# Mutating a minibinder against a Clostridium spore coat protein

The target was a spore coat protein from Clostridium.

Target sequence: MNDVTKFTPHETLELHELLNTGVLGVKKLNATIGMVQDEELKQFMQTTLNTKKSSVNDIQSTVSKIQNV

Starting sequence of the 80-residue binder: SSPREEIVIVLEDVFEVYKKHAYKLNPSDEMKNLIERAENTLKKVKANGLDVSLIIKAGKIIEEMLDLLLEELIEYEAQQ

This is the structural model for those sequences.
């Protein structure tokens, strides 16, 4: 029986790649906010940035758990 | 909850925020296509026992949404 809570080494590698892309996304969002002039849009982007930061942290935590380190 | 469930919840949260942001920017046809593909892939994840390959696919589409969102945001503001 396959344990659906386990990840293969290849799947773990793909999660790390997704995480790295996510970290880059946070940097892109932060840089782009500085270019935006509309204050309402800037506030909305800040909400998006905060959500993305939280998602990266949560995924990192999950990946750390499955690596048993 | 399981590690797979935790990741799916996070992806759904991010997807919903990106989708809301995209509609605020009058989304392009390309963005609408990505939204549909992400939504369908997330449905397939749940229909296929939280298959990891599908979870990764959904995550990659959602990252493409961010890249396009930032491009469209710059274009939107330049036209205001």
């Amino acid at each position: 029986m396959n344990d659906v809570t386990k990840f293969t080494p290849h799947e773990t590698l793909e999660l790390h790649e997704l995480l790295n892309t996510g970290v880059l996304g946070v940097k892109k969002l932060n840089a782009t906010i500085g270019m935006v002039q509309d204050e309402e849009l800037k506030q909305f982007m800040q909400t998006t940035l905060n959500t993305k930061k939280s998602s990266v942290n949560d995924i990192q935590s999950t990946v750390s758990k499955i690596q048993n380190v | 909850s399981s590690p797979r469930e935790e990741i799916v919840i996070v992806l759904e949260d991010v997807f919903e925020v990106y989708k809301k942001h995209a509609y605020k920017l009058n989304p392009s046809d390309e963005m609408k296509n990505l939204i549909e593909r992400a939504e369908n892939t997330l449905k397939k994840v749940k229909a296929n026992g939280l298959d990891v390959s599908l979870i990764i696919k959904a995550g990659k589409i959602i990252e493409e949404m961010l890249d396009l969102l930032l491009e469209e945001l710059i274009e939107y503001e330049a036209q205001q």

All structures and binding outcomes described here came from computation, and none was measured.

## Step 1: L73K

The mutation L73K, in helix 3 of the binder, was predicted to be very harmful. Leucine had rested against the target's V36, L41 and M45, whereas the lysine variant could not be placed reliably. A long, charged side chain probably suited this nonpolar patch poorly. The starting design was retained.

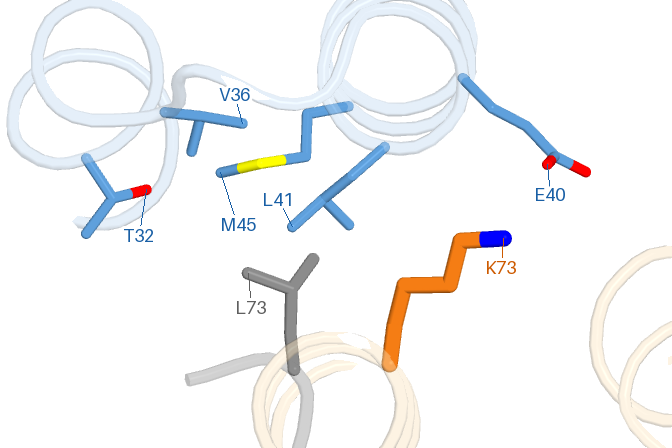
Binder mutation L73K, with the old side chain in gray, the new one in orange, and target residues T32, V36, E40, L41 and M45 in blue. Dashes in these pictures mark polar contacts in a single prediction; some don't hold up in repeat predictions, and the text doesn't count them.

## Step 2: Y76W

Y76W, a turn further along helix 3, had an essentially neutral predicted effect. Tyrosine had only grazed the target's L41, and the larger tryptophan ring packed against it. The added nonpolar contact brought no evident advantage, and tyrosine stayed.

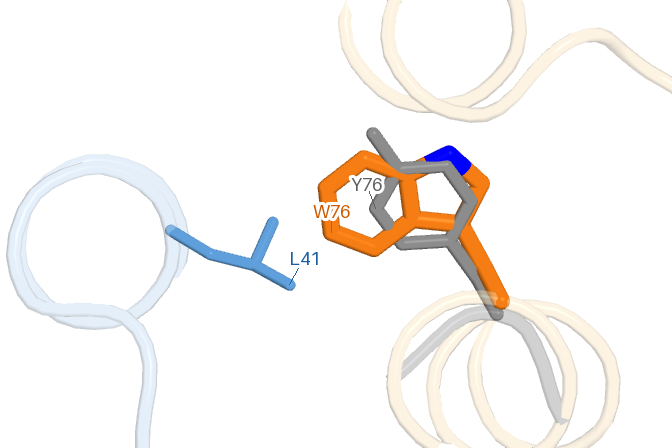
Binder mutation Y76W beside the target's L41.

## Step 3: V17A

With V17A in helix 1, the binder greatly underperformed the starting design in silico. Valine had lain against the target's T48 and T51, but alanine held no consistent contact. The branched side chain was probably needed to reach these threonines, whose methyl groups offer nonpolar surface. Valine was kept.

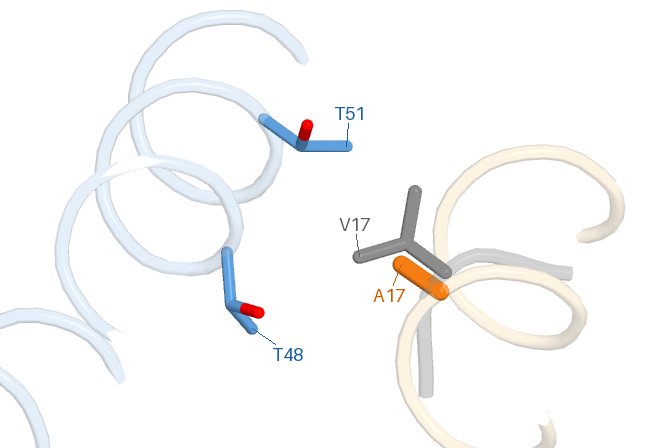
Binder mutation V17A with target residues T48 and T51.

## Step 4: E77W

E77W, near the end of binder helix 3, was expected to reduce affinity sharply and was discarded. Glutamate had lain along a target loop, touching V36 and Q37 and hydrogen bonding to the backbone of Q37 and D38. The variant had no dependable binding pose, plausibly because tryptophan cannot accept hydrogen bonds as a carboxylate does.

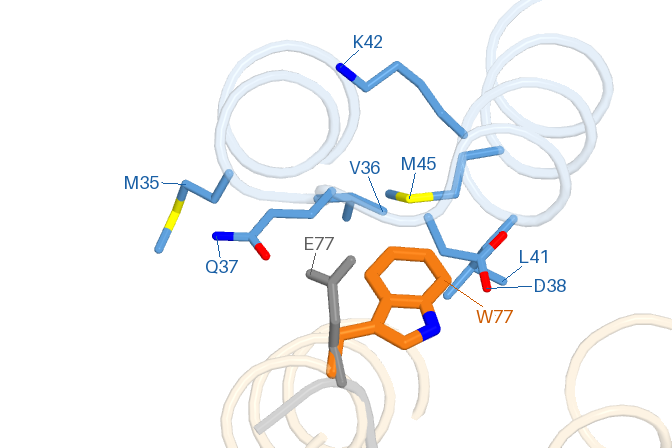
Binder mutation E77W, overlaid on the earlier design's pose, with target residues including V36, Q37 and D38.

## Step 5: V14H

The predicted effect of V14H, in binder helix 1, was strongly negative. Valine had made only marginal contact with the target's T51 and S55, and the variant's placement was uncertain. Losing such light contacts hardly explained the result, although a larger, more polar ring may have been difficult to accommodate. The mutation was dropped.

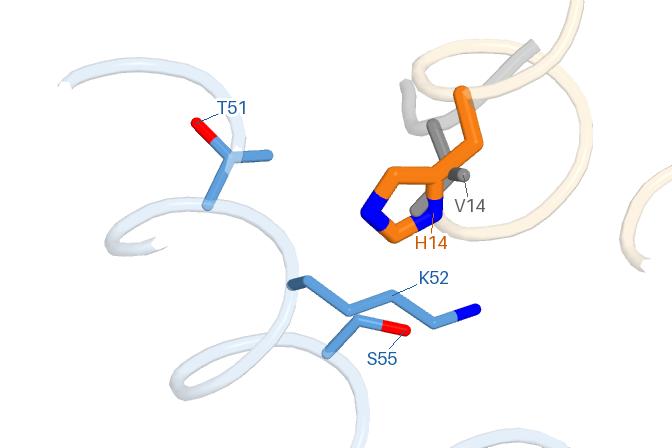
Binder mutation V14H near the target's T51, K52 and S55.

## Step 6: L73A

L73A, in binder helix 3, was expected to enhance affinity greatly, and the variant became the best design so far. Where leucine had touched the target's V36, L41 and M45, alanine touched only M45.

The loss of contacts did not itself explain the gain. Together with L73K, the result suggested that space here was limited, and that a small, nonpolar, helix-favoring residue let the surrounding interface settle more comfortably. All later variants carried A73.

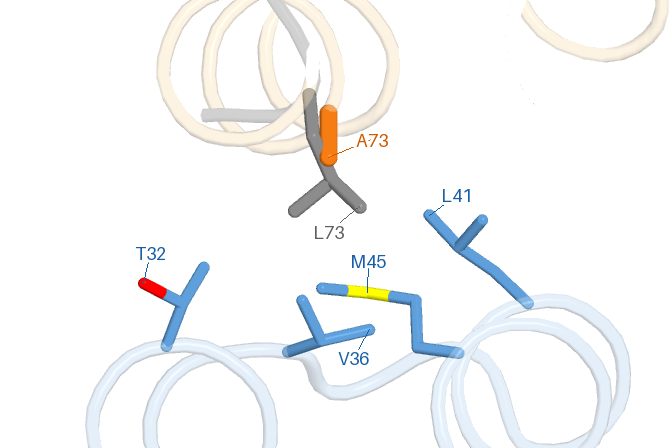
Binder mutation L73A among target residues T32, V36, L41 and M45.

## Step 7: Y76Q

Adding Y76Q to helix 3 was predicted to be highly harmful, so it was not kept. Tyrosine had merely brushed the target's L41, yet the glutamine variant lacked a reliable pose. Since tryptophan had been tolerated, albeit before L73A, an aromatic ring may have mattered in a way the direct contacts did not reveal.

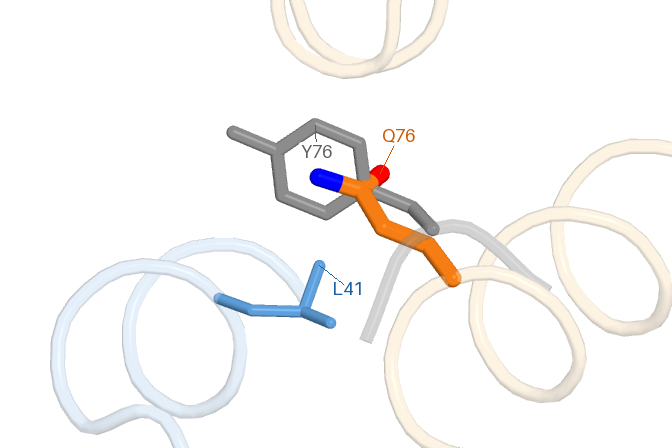
Binder mutation Y76Q next to the target's L41.

## Step 8: D13Y

In binder helix 1, D13Y was predicted to be harmless but no real help. Aspartate had scarcely reached the target's T51, while tyrosine packed against it. The position probably lay at the rim of the interface, where extra contact counted for little. Aspartate remained.

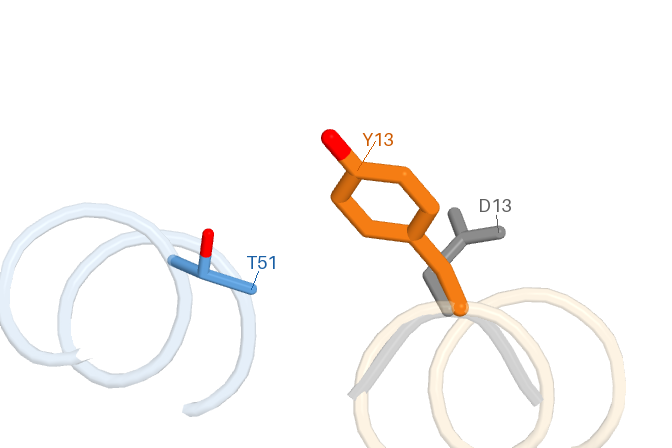
Binder mutation D13Y with the target's T51.

## Step 9: L25M

L25M, also in helix 1, left the expected affinity about the same. In the best design so far, leucine only skimmed the target's L41, and the more flexible methionine made fuller contact. Either nonpolar side chain apparently sufficed, and leucine was retained.

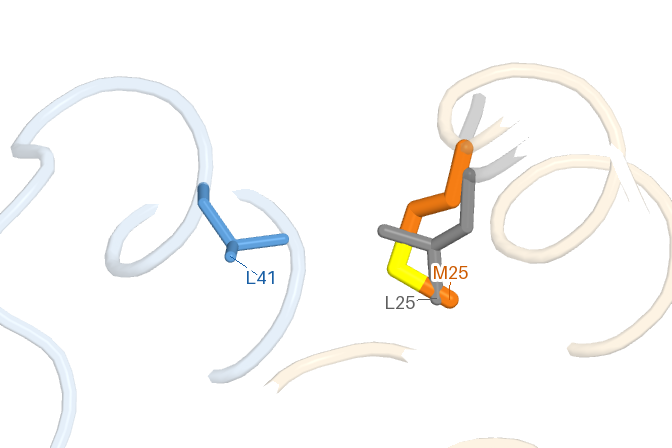
Binder mutation L25M beside target residue L41.

## Step 10: D13A

The helix 1 variant D13A performed on a par with the best design so far in silico. Like aspartate, alanine hardly touched the target's T51, which suggested that the negative charge contributed little. The mutation was not adopted.

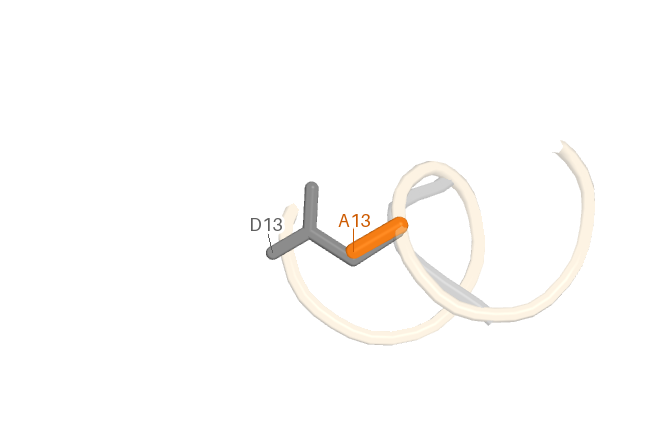
Binder mutation D13A, with no target residue near enough to be drawn.

## Step 11: L70I

L70I, in binder helix 3, had a negative predicted effect and was set aside. Both isomers contacted the target's K28, L29 and T32, but contacts shifted elsewhere. The binder's H21, L25 and L66 gained contact with the target's T47, F44 and K52, respectively, while the binder's V17, H21 and I74 lost contact with the target's T48, M45 and M35.

Isoleucine branches closer to the backbone than leucine, and that difference in shape may have nudged both binding helices into a poorer fit.

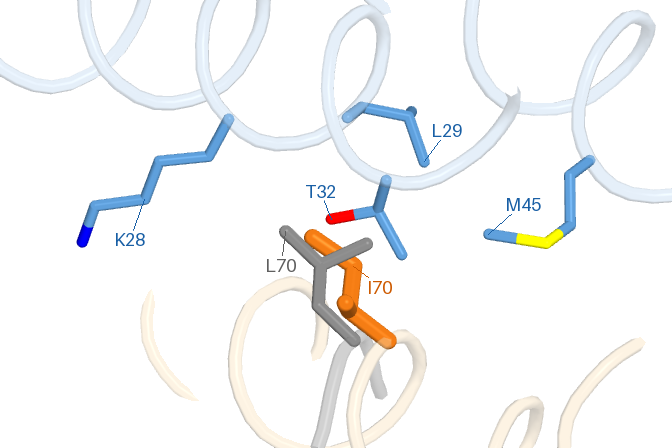
Binder mutation L70I with target residues K28, L29, T32 and M45.

## Step 12: E6D

Shortening an acidic side chain in binder helix 1 through E6D was predicted to be harmless, without a gain. Aspartate preserved the salt bridge to the target's K65 but lost the hydrogen bond to its T62. That bond therefore seemed dispensable, although glutamate stayed in the design.

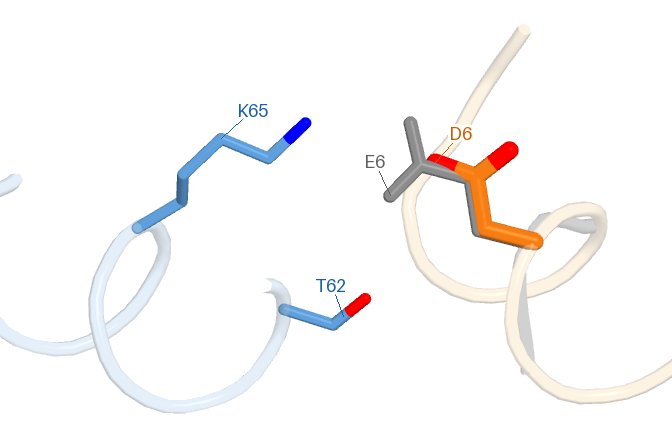
Binder mutation E6D near the target's T62 and K65.

## Step 13: E77G

The helix 3 variant E77G underperformed by a wide margin in silico and was rejected. Glycine gave up the packing and hydrogen bonds along the target's V36 to D38 loop, leaving only a faint touch on the target's L41. This probably removed an anchor, and glycine may also have loosened the helix.

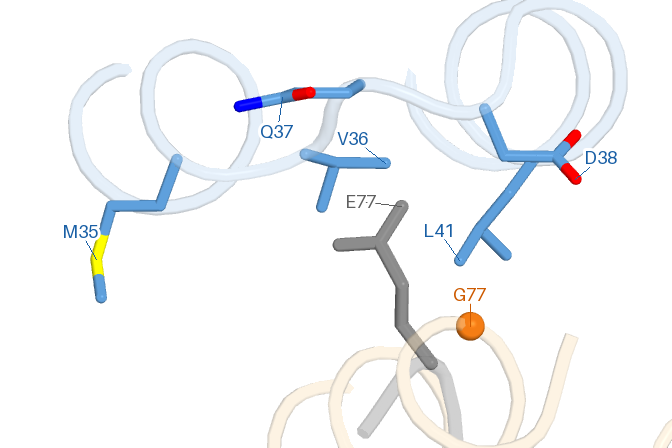
Binder mutation E77G with target residues M35, V36, Q37, D38 and L41.

## Step 14: D13L

The predicted effect of D13L in binder helix 1 was negligible, and it was not carried forward. Leucine turned aspartate's glancing contact with the target's T51 into packing. With acidic, aromatic, small and aliphatic residues all faring alike, this position appeared permissive.

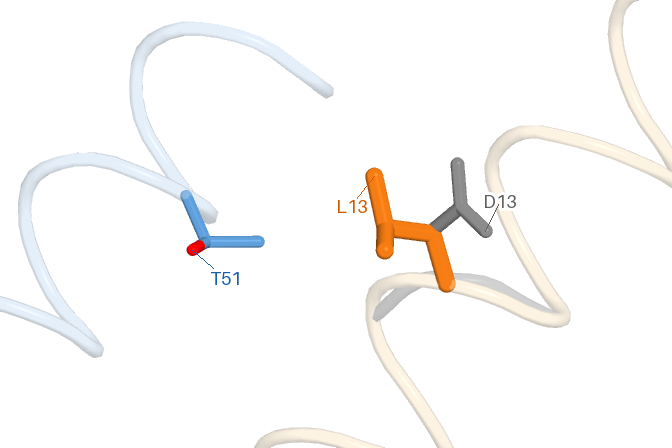
Binder mutation D13L beside target residue T51.

## Step 15: E77V

A large reduction in affinity was expected from E77V in binder helix 3, so glutamate stayed. No trustworthy pose emerged for the variant. Valine offered nonpolar surface, but presumably could not compensate for the hydrogen bonds to the backbone of the target's Q37 and D38.

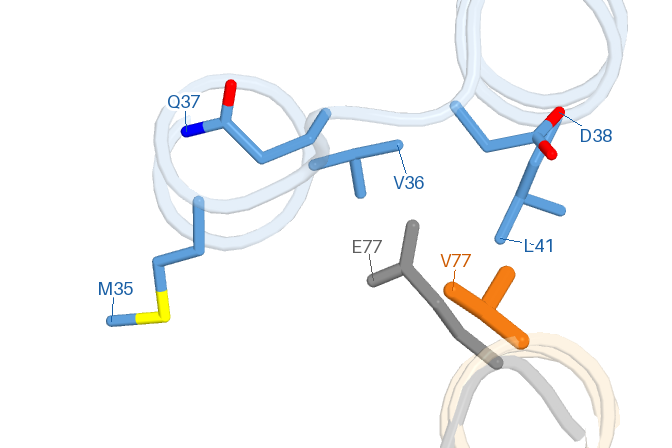
Binder mutation E77V near the target's M35, V36, Q37, D38 and L41.

## Step 16: H21L

H21L, in binder helix 1, was predicted to be helpful, and it joined L73A in the best design so far. Histidine had contacted the target's F44, M45 and T48, with a hydrogen bond to T48. Leucine kept only the packing against M45 and T48. Farther away, the binder's S2 lost contact with the target's V4.

A nonpolar side chain may have matched this largely hydrophobic patch better, since a hydrogen bond does not always repay the cost of removing a polar ring from water.

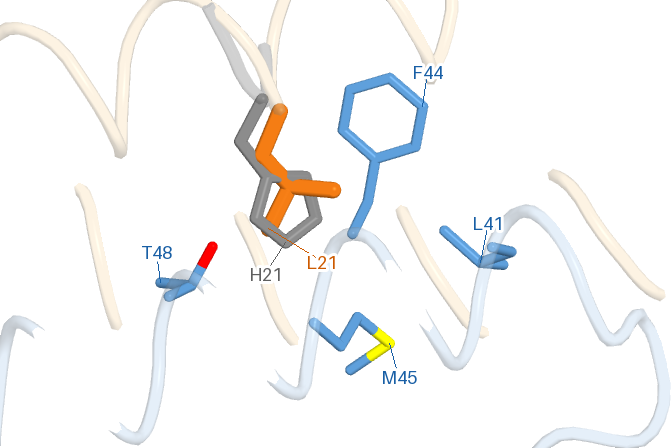
Binder mutation H21L among target residues L41, F44, M45 and T48.

## Step 17: E77Y

E77Y, in binder helix 3, had a strongly negative predicted effect and was not retained. Tyrosine still packed against the target's V36 and Q37, but the hydrogen bonds to the backbone of Q37 and D38 were gone. Alongside the tryptophan, glycine and valine results, this implied that the loop needed the carboxylate and that packing alone was insufficient.

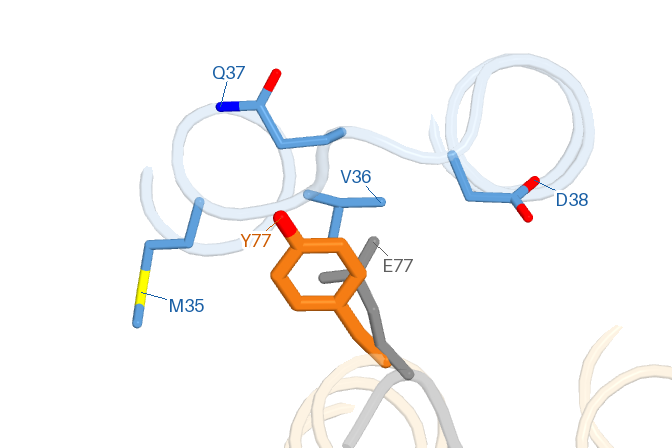
Binder mutation E77Y with the target's M35, V36, Q37 and D38.

## The resulting design

The best design overall carried L73A and H21L. It far outperformed the starting design in silico, and its interface was predicted with confidence.

Final sequence: SSPREEIVIVLEDVFEVYKKLAYKLNPSDEMKNLIERAENTLKKVKANGLDVSLIIKAGKIIEEMLDLLLEEAIEYEAQQ

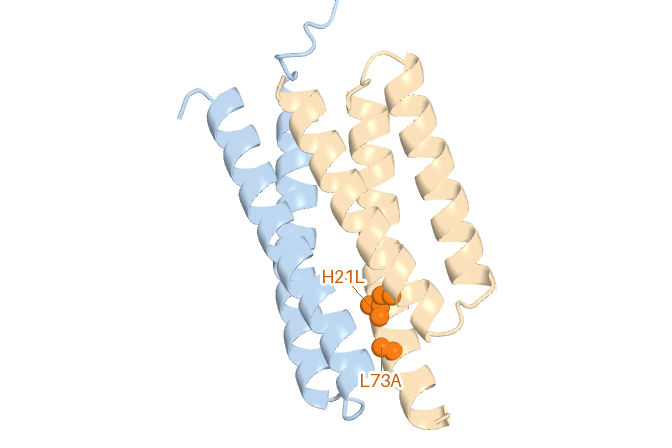
The final complex, with the target in pale blue, the binder in pale orange, and the binder's changed side chains, L21 and A73, as orange spheres.

## What the target wanted from a binder

On binder helix 3, the predictions favored a small alanine at 73, leucine over isoleucine at 70, an aromatic ring at 76, and glutamate at 77 to hydrogen bond with the target's loop. On helix 1, they favored compact, nonpolar valines at 14 and 17, and leucine at 21 against the target's M45 and T48.

Modelled salt bridges joined the binder's E6, K24, K60, E63 and D67 to the target's K65, E40, E14, K52 and K28, respectively, though no step tested removing one of those charges. Binder position 6 accepted either acid, 25 accepted leucine or methionine, and 13 tolerated every residue tried.

The choices to avoid in the binder, according to the predictions, were lysine at 73, histidine at 14, alanine at 17, isoleucine at 70, glutamine at 76 and replacing E77. Suitable size and polarity appeared to matter more than added contact.